Target, the regulatory protein RecX from Gammaproteobacteria: MLELPENYKAIKEACLQYLIRREHSQQELLQKVSAKGFIKQDIIYVIAELIEQGLQSDARFAESYARSRVHKGFGPLRIQAELQQRGVSDCQFNSAVEDIAGSWQALLEQVYSKKYGNEAALDIKEKLKRSRFLQQRGFPNDMVHQLFKQRSL

Starting binder, a nanobody (VHH): QVQLQESGGGTVQPGGSLKLSCSAAPEIDITKYFFGWFRQAPGQEREFVAGIIPSDGSTYYADSVKGRFTISRDNAMNAVYLQMNSVKAEDTAVYYCAAFEIRSSPPGGDRYWYWGQGTQVTVSS

Modelled complex:
Amino acid sequence: MLELPENYKAIKEACLQYLIRREHSQQELLQKVSAKGFIKQDIIYVIAELIEQGLQSDARFAESYARSRVHKGFGPLRIQAELQQRGVSDCQFNSAVEDIAGSWQALLEQVYSKKYGNEAALDIKEKLKRSRFLQQRGFPNDMVHQLFKQRSL
Amino acid sequence: QVQLQESGGGTVQPGGSLKLSCSAAPEIDITKYFFGWFRQAPGQEREFVAGIIPSDGSTYYADSVKGRFTISRDNAMNAVYLQMNSVKAEDTAVYYCAAFEIRSSPPGGDRYWYWGQGTQVTVSS
Repeated sequence: MLELPENYKAIKEACLQYLIRREHSQQELLQKVSAKGFIKQDIIYVIAELIEQGLQSDARFAESYARSRVHKGFGPLRIQAELQQRGVSDCQFNSAVEDIAGSWQALLEQVYSKKYGNEAALDIKEKLKRSRFLQQRGFPNDMVHQLFKQRSL
Repeated sequence: QVQLQESGGGTVQPGGSLKLSCSAAPEIDITKYFFGWFRQAPGQEREFVAGIIPSDGSTYYADSVKGRFTISRDNAMNAVYLQMNSVKAEDTAVYYCAAFEIRSSPPGGDRYWYWGQGTQVTVSS
């Protein structure tokens, strides 16, 4: 059996202080706890134990993160990119949008209506501007195109 | 229906002691949950005070209360306690009991399955 890292208890306490407030990804914990001056190999050992104990889960982090972003009106492409930057690339988060808005399309309609209302007929410059905004929020081009078609824009 | 209920709050002099209790509803198996005490002073964010992990009974404390406060658990009473000793003016706050299930999150996306209503602790001379 491997011996515990020299600073095992201090590292575990530091990780738990983050995890008791909210879910964190493995990469977030590694970065934050490394900033406290602990050796990365020792932190990785503790994180593995926390995963085994069920205290850390990238899947739960992804779901929690996605819910907060959906509430702010961000689409699936942006949320996926933000999760990848935080070390999570293979976790499902569709339940977040299903619970909050019903679907990604429904969320897109809510974001559009809140920002732009129900204006009919748009010139080409305004359509391009609105399309860029929705794409920057992380909605795929085909969803934005379908939205404009459905609203006769 | 109340799932967690705090009791034992009140006024205490600096340097004194107070014991808070958190009773869990009978359907809550406290051995599956991380239990934590949190506190919130007026105009401040809620902060962690103490916690106990269900699997091995390990306890954890904020630096501000280490050596002065003790968290404990009584499985027979389905309750979690916070013994507050050597209290200071900065300990004045509403104290909340909260719990999250170690291996899952609530459907609403919060970390915690349950929060109590809070109990006021006032440290005054």

Both chains are numbered sequentially, without an antibody numbering scheme. All structures and outcomes here were predicted, and none was tested experimentally.

The site on RecX centered on a hydrophobic patch of helical residues L16, L19 and I20 and loop residues G54 and L55. Target K12 and E13 flanked one side, and R21, R22, E23 and R60 the other. The starting binder covered the patch with F34, F48, I53, Y60, F100, I102 and Y112. Its K66 formed a salt bridge with target E13, and its R111 with target E23. Each round mutated the parent sequence, meaning the best design up to that point.

## Round 1: S105K

S105K was predicted to be highly unfavorable for binding. The CDR3 serine had hydrogen-bonded to target E23, whereas the lysine variant could not be placed reliably. Lysine might seem a natural partner for glutamate, but target R60 was also nearby and may have repelled it.

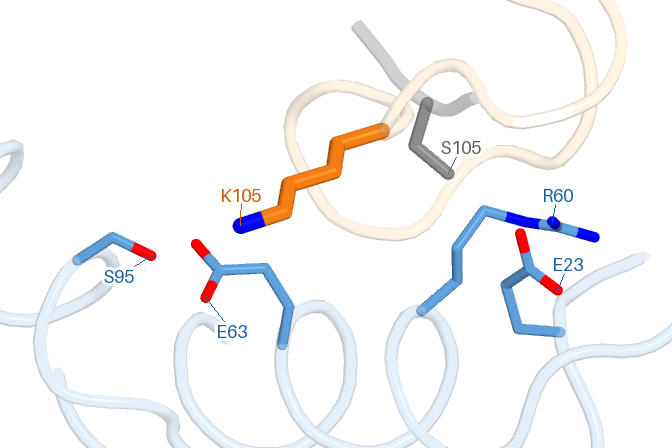
S105K near target E23 and R60, with the old side chain in gray, the new one in orange and target residues in blue. Each close-up shows one of several predicted models, with close polar atoms joined by dashes; only those that persist from model to model count as bonds in the text.

## Round 2: D56Y and Y60R

Under D56Y and Y60R, predicted affinity fell sharply. In CDR2, D56 had grazed target K12 and Q53, and Y60 had rested against target E13 and L16. No dependable complex emerged. Either removing an acid near a lysine or putting a charge against a leucine could have been responsible.

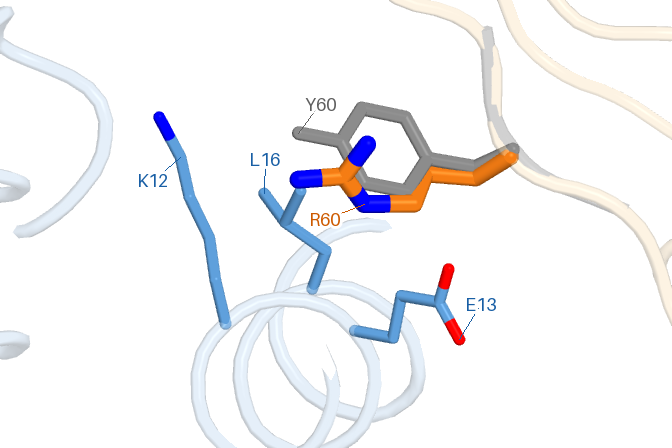
Y60R, overlaid on the parent's pose, with target K12, E13 and L16.

## Round 3: I102P

The I102P variant's modelled grip was far looser than before. The CDR3 proline kept isoleucine's contacts with target G54 and L55 and added a backbone hydrogen bond to target R60. However, the binder moved: its R111 lost packing against target R21 and R22, and its Y112 against I20. Proline's constrained backbone probably reshaped the loop.

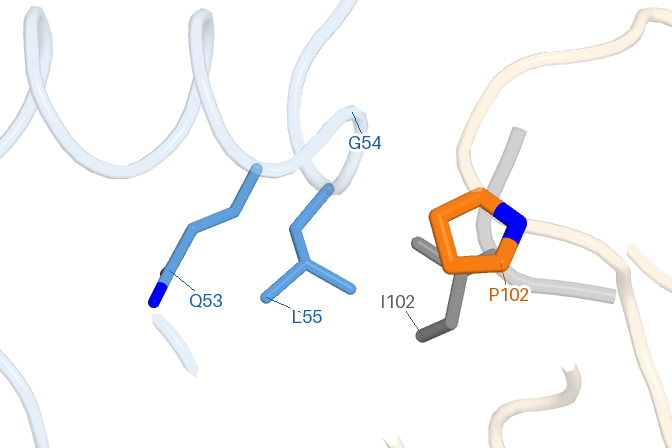
I102P beside target Q53, G54 and L55.

## Round 4: S104N

As far as predicted binding went, S104N was about neutral, and it was not kept. Both side chains at this CDR3 position only brushed target R60, which may explain the tolerance. Binder R111 lost its hydrogen bond to the target L55 backbone at little apparent cost.

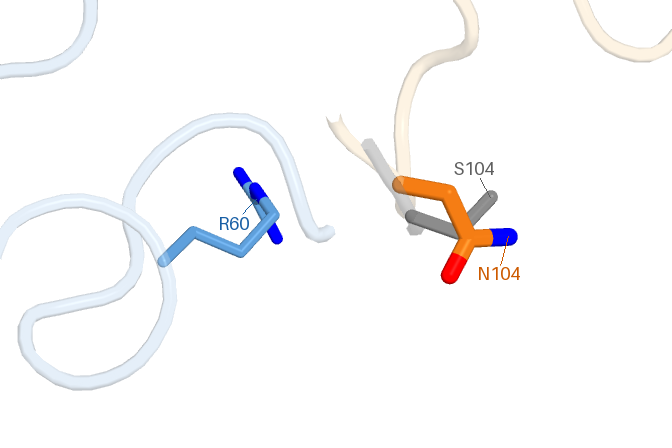
S104N next to target R60.

## Round 5: I28T and Y112R

I28T with Y112R was expected to weaken the complex severely. I28 in CDR1 had no lasting contact, while Y112 in CDR3 had lain against target I20 and hydrogen-bonded to its backbone. The variant's placement was uncertain. Added positive charge near target R21 and R22 was a plausible cause, though I28T might have disturbed CDR1.

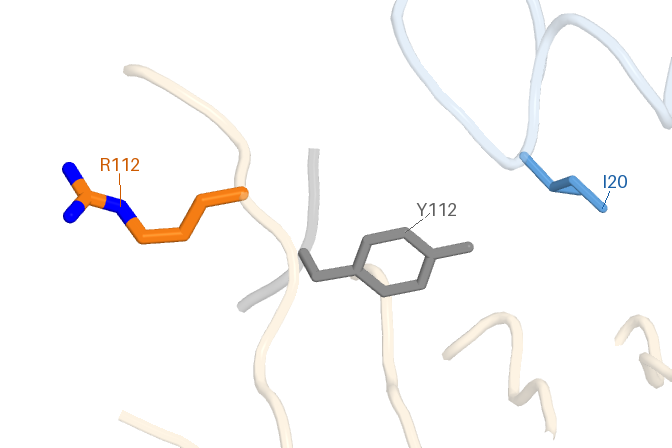
Y112R, superimposed on the parent's pose, with target I20.

## Round 6: S105R

The predicted effect of S105R was strongly unfavorable. As with lysine, replacing the serine that bonded to target E23 left no credible binding arrangement. The two results suggested that a long, positive side chain fitted poorly so near target R60.

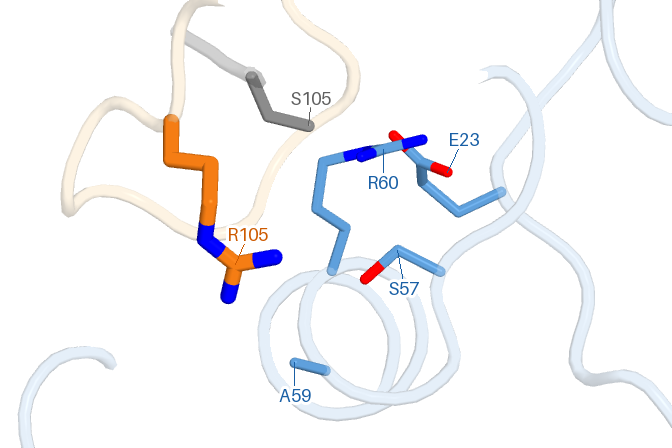
S105R, overlaid on the parent's pose, with target E23, S57, A59 and R60.

## Round 7: D56G

Under D56G, computed affinity dropped steeply, and the model found no convincing complex. The aspartate's faint contacts with target K12 and Q53 hardly explained so large a loss. It may have attracted the lysine from a distance or held CDR2 in shape, and the tyrosine of round 2 could have failed in either role too.

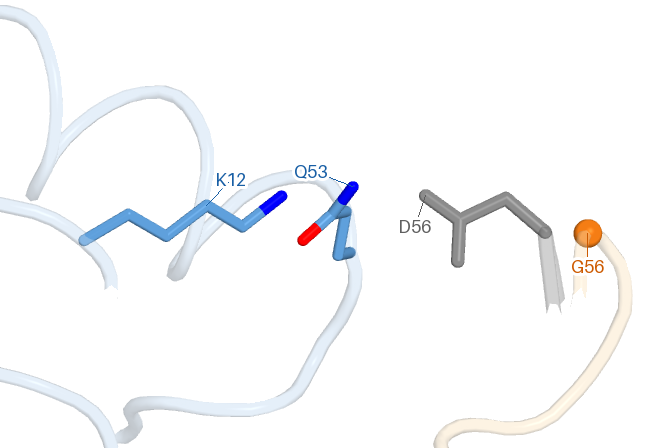
D56G, placed on the parent's pose, with target K12 and Q53.

## Round 8: S58D

The S58D variant's predicted grip was tighter, and it became the parent sequence. The CDR2 serine had made no persistent contact, but aspartate formed a salt bridge with target K12, the likely source of the gain. Meanwhile, binder Y112 let go of target I20, while binder R111 settled against it and made a backbone-to-backbone hydrogen bond with target R21.

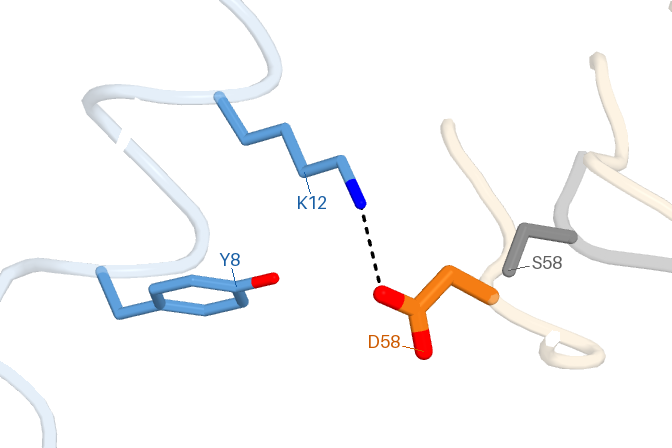
S58D with target Y8 and K12.

## Round 9: S55Q and D58A

For predicted binding, S55Q with D58A was very detrimental. In CDR2, glutamine made fuller contact with target Q53 than serine had, but alanine gave up the salt bridge to target K12. The binder repositioned, and its R111 lost the newly acquired contacts with target I20 and R21. Given round 8, the missing acid was the likelier cause, although neither mutation was tried alone.

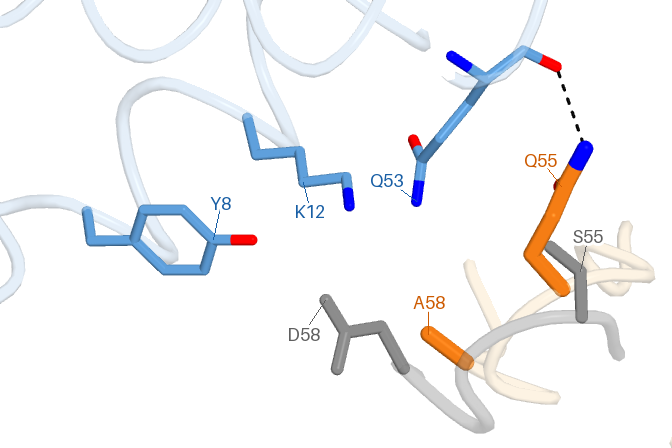
D58A and S55Q with target Y8, K12 and Q53.

## Round 10: I53T and D110E

I53T with D110E was expected to leave the complex about as strong, so the parent stayed. Threonine in CDR2 preserved the contact with target L55, and the CDR3 acid went from skimming target R21 and R22 to skimming R60. The binder sat differently: its F34 reached target L55 and its F38 reached I20, while its F100 left I20 and its I102 left G54 and L55. These hydrophobic exchanges may have cancelled out.

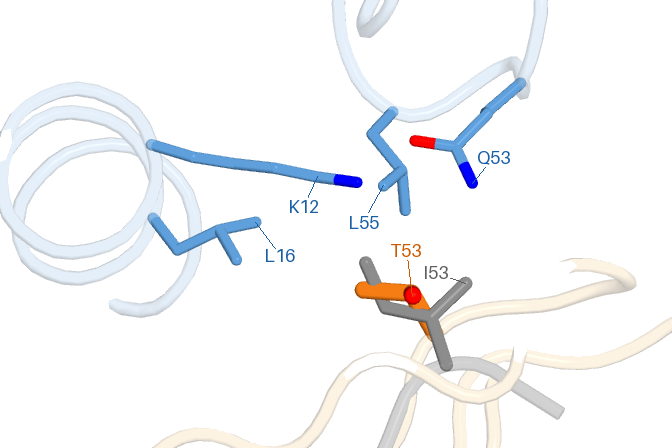
I53T among target K12, L16, Q53 and L55.

## Round 11: P106S and Y112E

P106S with Y112E was predicted to be favorable, and both were carried forward. Neither CDR3 position held a steady contact in the parent or the variant, so the effect was presumably indirect. Binder S105 engaged target E23 and binder P107 met target R67, while binder I53 slipped off target L55. A freer loop or more negative charge near the target's arginines could have helped.

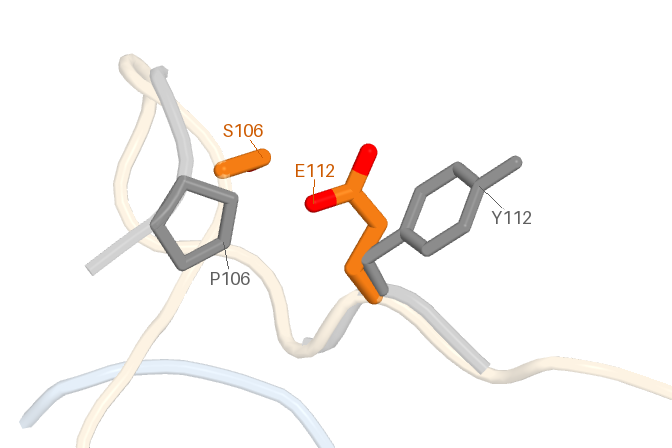
P106S and Y112E, with no target residue close enough to be drawn.

## Round 12: F100Y and G108A

Under F100Y and G108A, both in CDR3, predicted affinity plunged. F100 had sat against target I20 and L55, and G108 had only skirted target S64. The variant had no trustworthy placement. A hydroxyl forced into the hydrophobic patch could have been costly, but the alanine's share was unknown.

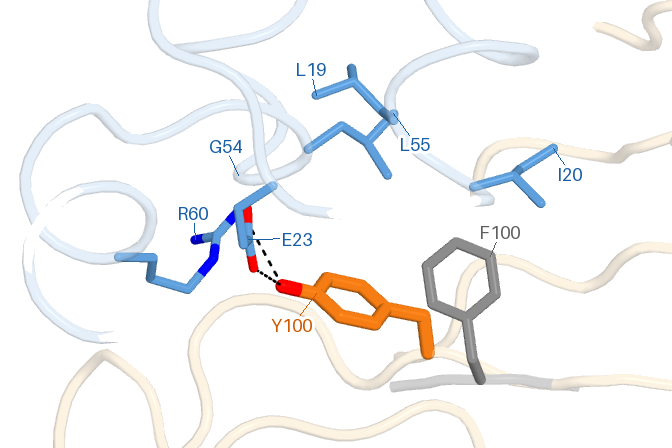
F100Y with target L19, I20, E23, G54, L55 and R60.

## Round 13: T59Y and W113L

With T59Y and W113L, the computed grip was much looser. In the parent, the backbone of T59 in CDR2 hydrogen-bonded to target K9, and W113 in CDR3 covered target I20 and bonded to its backbone. No reliable complex remained. Leucine lacks tryptophan's broad ring and side-chain hydrogen-bond donor, which may have mattered, as may the bulk of the tyrosine.

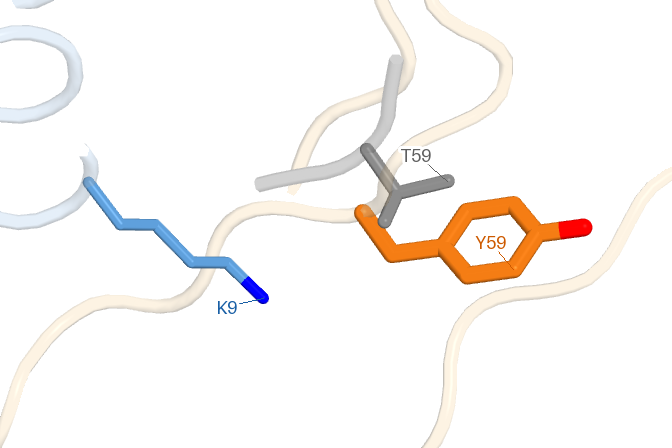
T59Y near target K9.

## Round 14: I102V

In terms of predicted binding, I102V was roughly neutral and was not adopted. The shorter side chain kept target L55 but lost G54. Binder I53 picked up target L16 and L55, and binder S55 hydrogen-bonded to target Q53, perhaps compensating. Unlike proline, valine retained isoleucine's branched shape and backbone preferences.

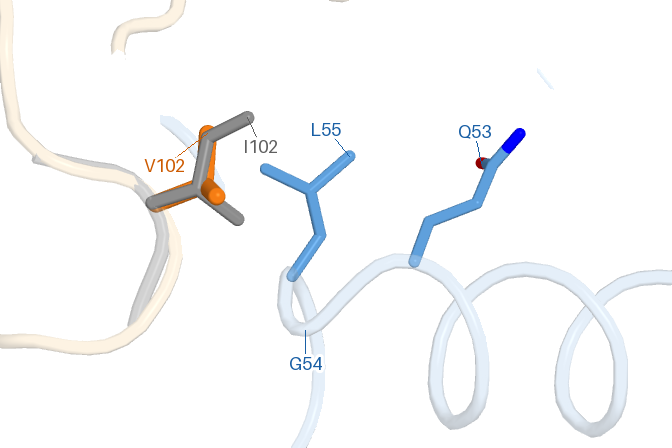
I102V beside target Q53, G54 and L55.

## Round 15: Y60V and G108S

Y60V with G108S was expected to strengthen the complex, and the pair entered the parent sequence. Valine gave up tyrosine's packing and hydrogen bond with target K12, kept E13 and L16, and added Q17. Serine, like glycine, only grazed target S64. Binder D56 formed a salt bridge with target K12, and binder I53 contacted L16 and L55, while binder S105 and P107 released target E23 and R67. The smaller valine may have let CDR2 seat more closely, though its contribution was not isolated.

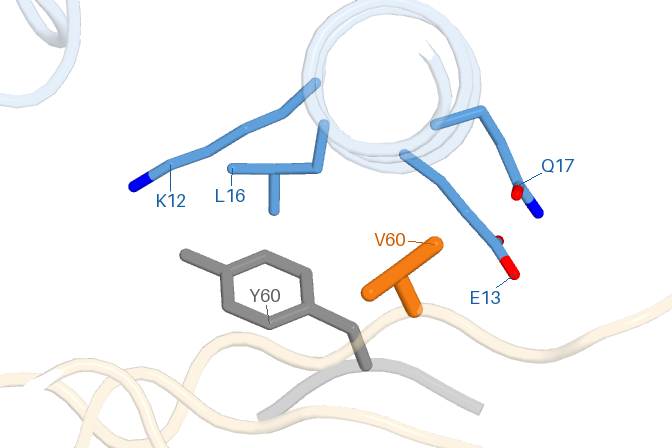
Y60V with target K12, E13, L16 and Q17.

## Round 16: P107Q

The predicted effect of P107Q was heavily unfavorable. The CDR3 proline had lightly touched target S64 and R67, and glutamine just reached R60. New polar contacts appeared, including a salt bridge from binder D110 to target R67. However, binder F34 lost target L16, binder F100 lost I20, and binder R103 lost its hydrogen bond to the E52 backbone. Proline may have kept the loop in a shape that supported the central packing.

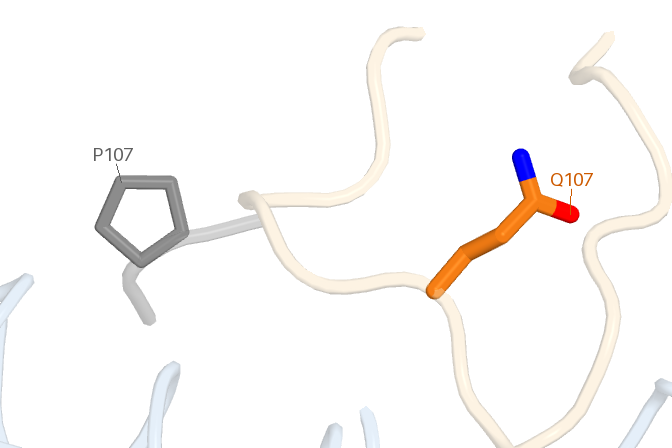
P107Q, with the parent overlaid on the variant's pose and no target residue near enough to be drawn.

## The final design

The best design, from round 15, carried S58D, Y60V, P106S, G108S and Y112E. It was predicted to bind far better than the starting nanobody, with a confidently modelled interface.

Final sequence: QVQLQESGGGTVQPGGSLKLSCSAAPEIDITKYFFGWFRQAPGQEREFVAGIIPSDGDTVYADSVKGRFTISRDNAMNAVYLQMNSVKAEDTAVYYCAAFEIRSSSPSGDREWYWGQGTQVTVSS

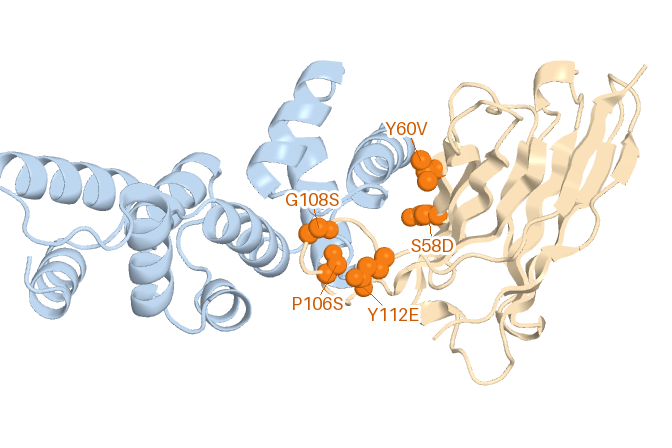
The final complex, with the target in pale blue, the binder in pale orange and side chains that differ from the start as orange spheres.

## What the predictions favor

The predictions favored hydrophobic cover for target L16, I20 and L55, supplied by binder F34, F48, I53, F100, I102 and W113, with a compact V60 against the helix. They also favored complementary charges around that patch: binder D56 and D58 for target K12, K66 for target E13, and R111 for target E23. Backbone hydrogen bonds completed the interface, from binder R111 to target L19, R21 and L55, and from binder R103 to target E52.

The clearest changes to avoid in the binder were lysine or arginine at 105, glycine at 56, proline at 102 and glutamine in place of P107. Changes to D58, F100 and W113 looked risky but were tested only in pairs. Asparagine at 104 and valine at 102 were tolerated without gain. The modelled results suggested keeping CDR2 acidic toward target K12, adding no positive charge near target R60, and not trading central packing for polar contacts at the rim.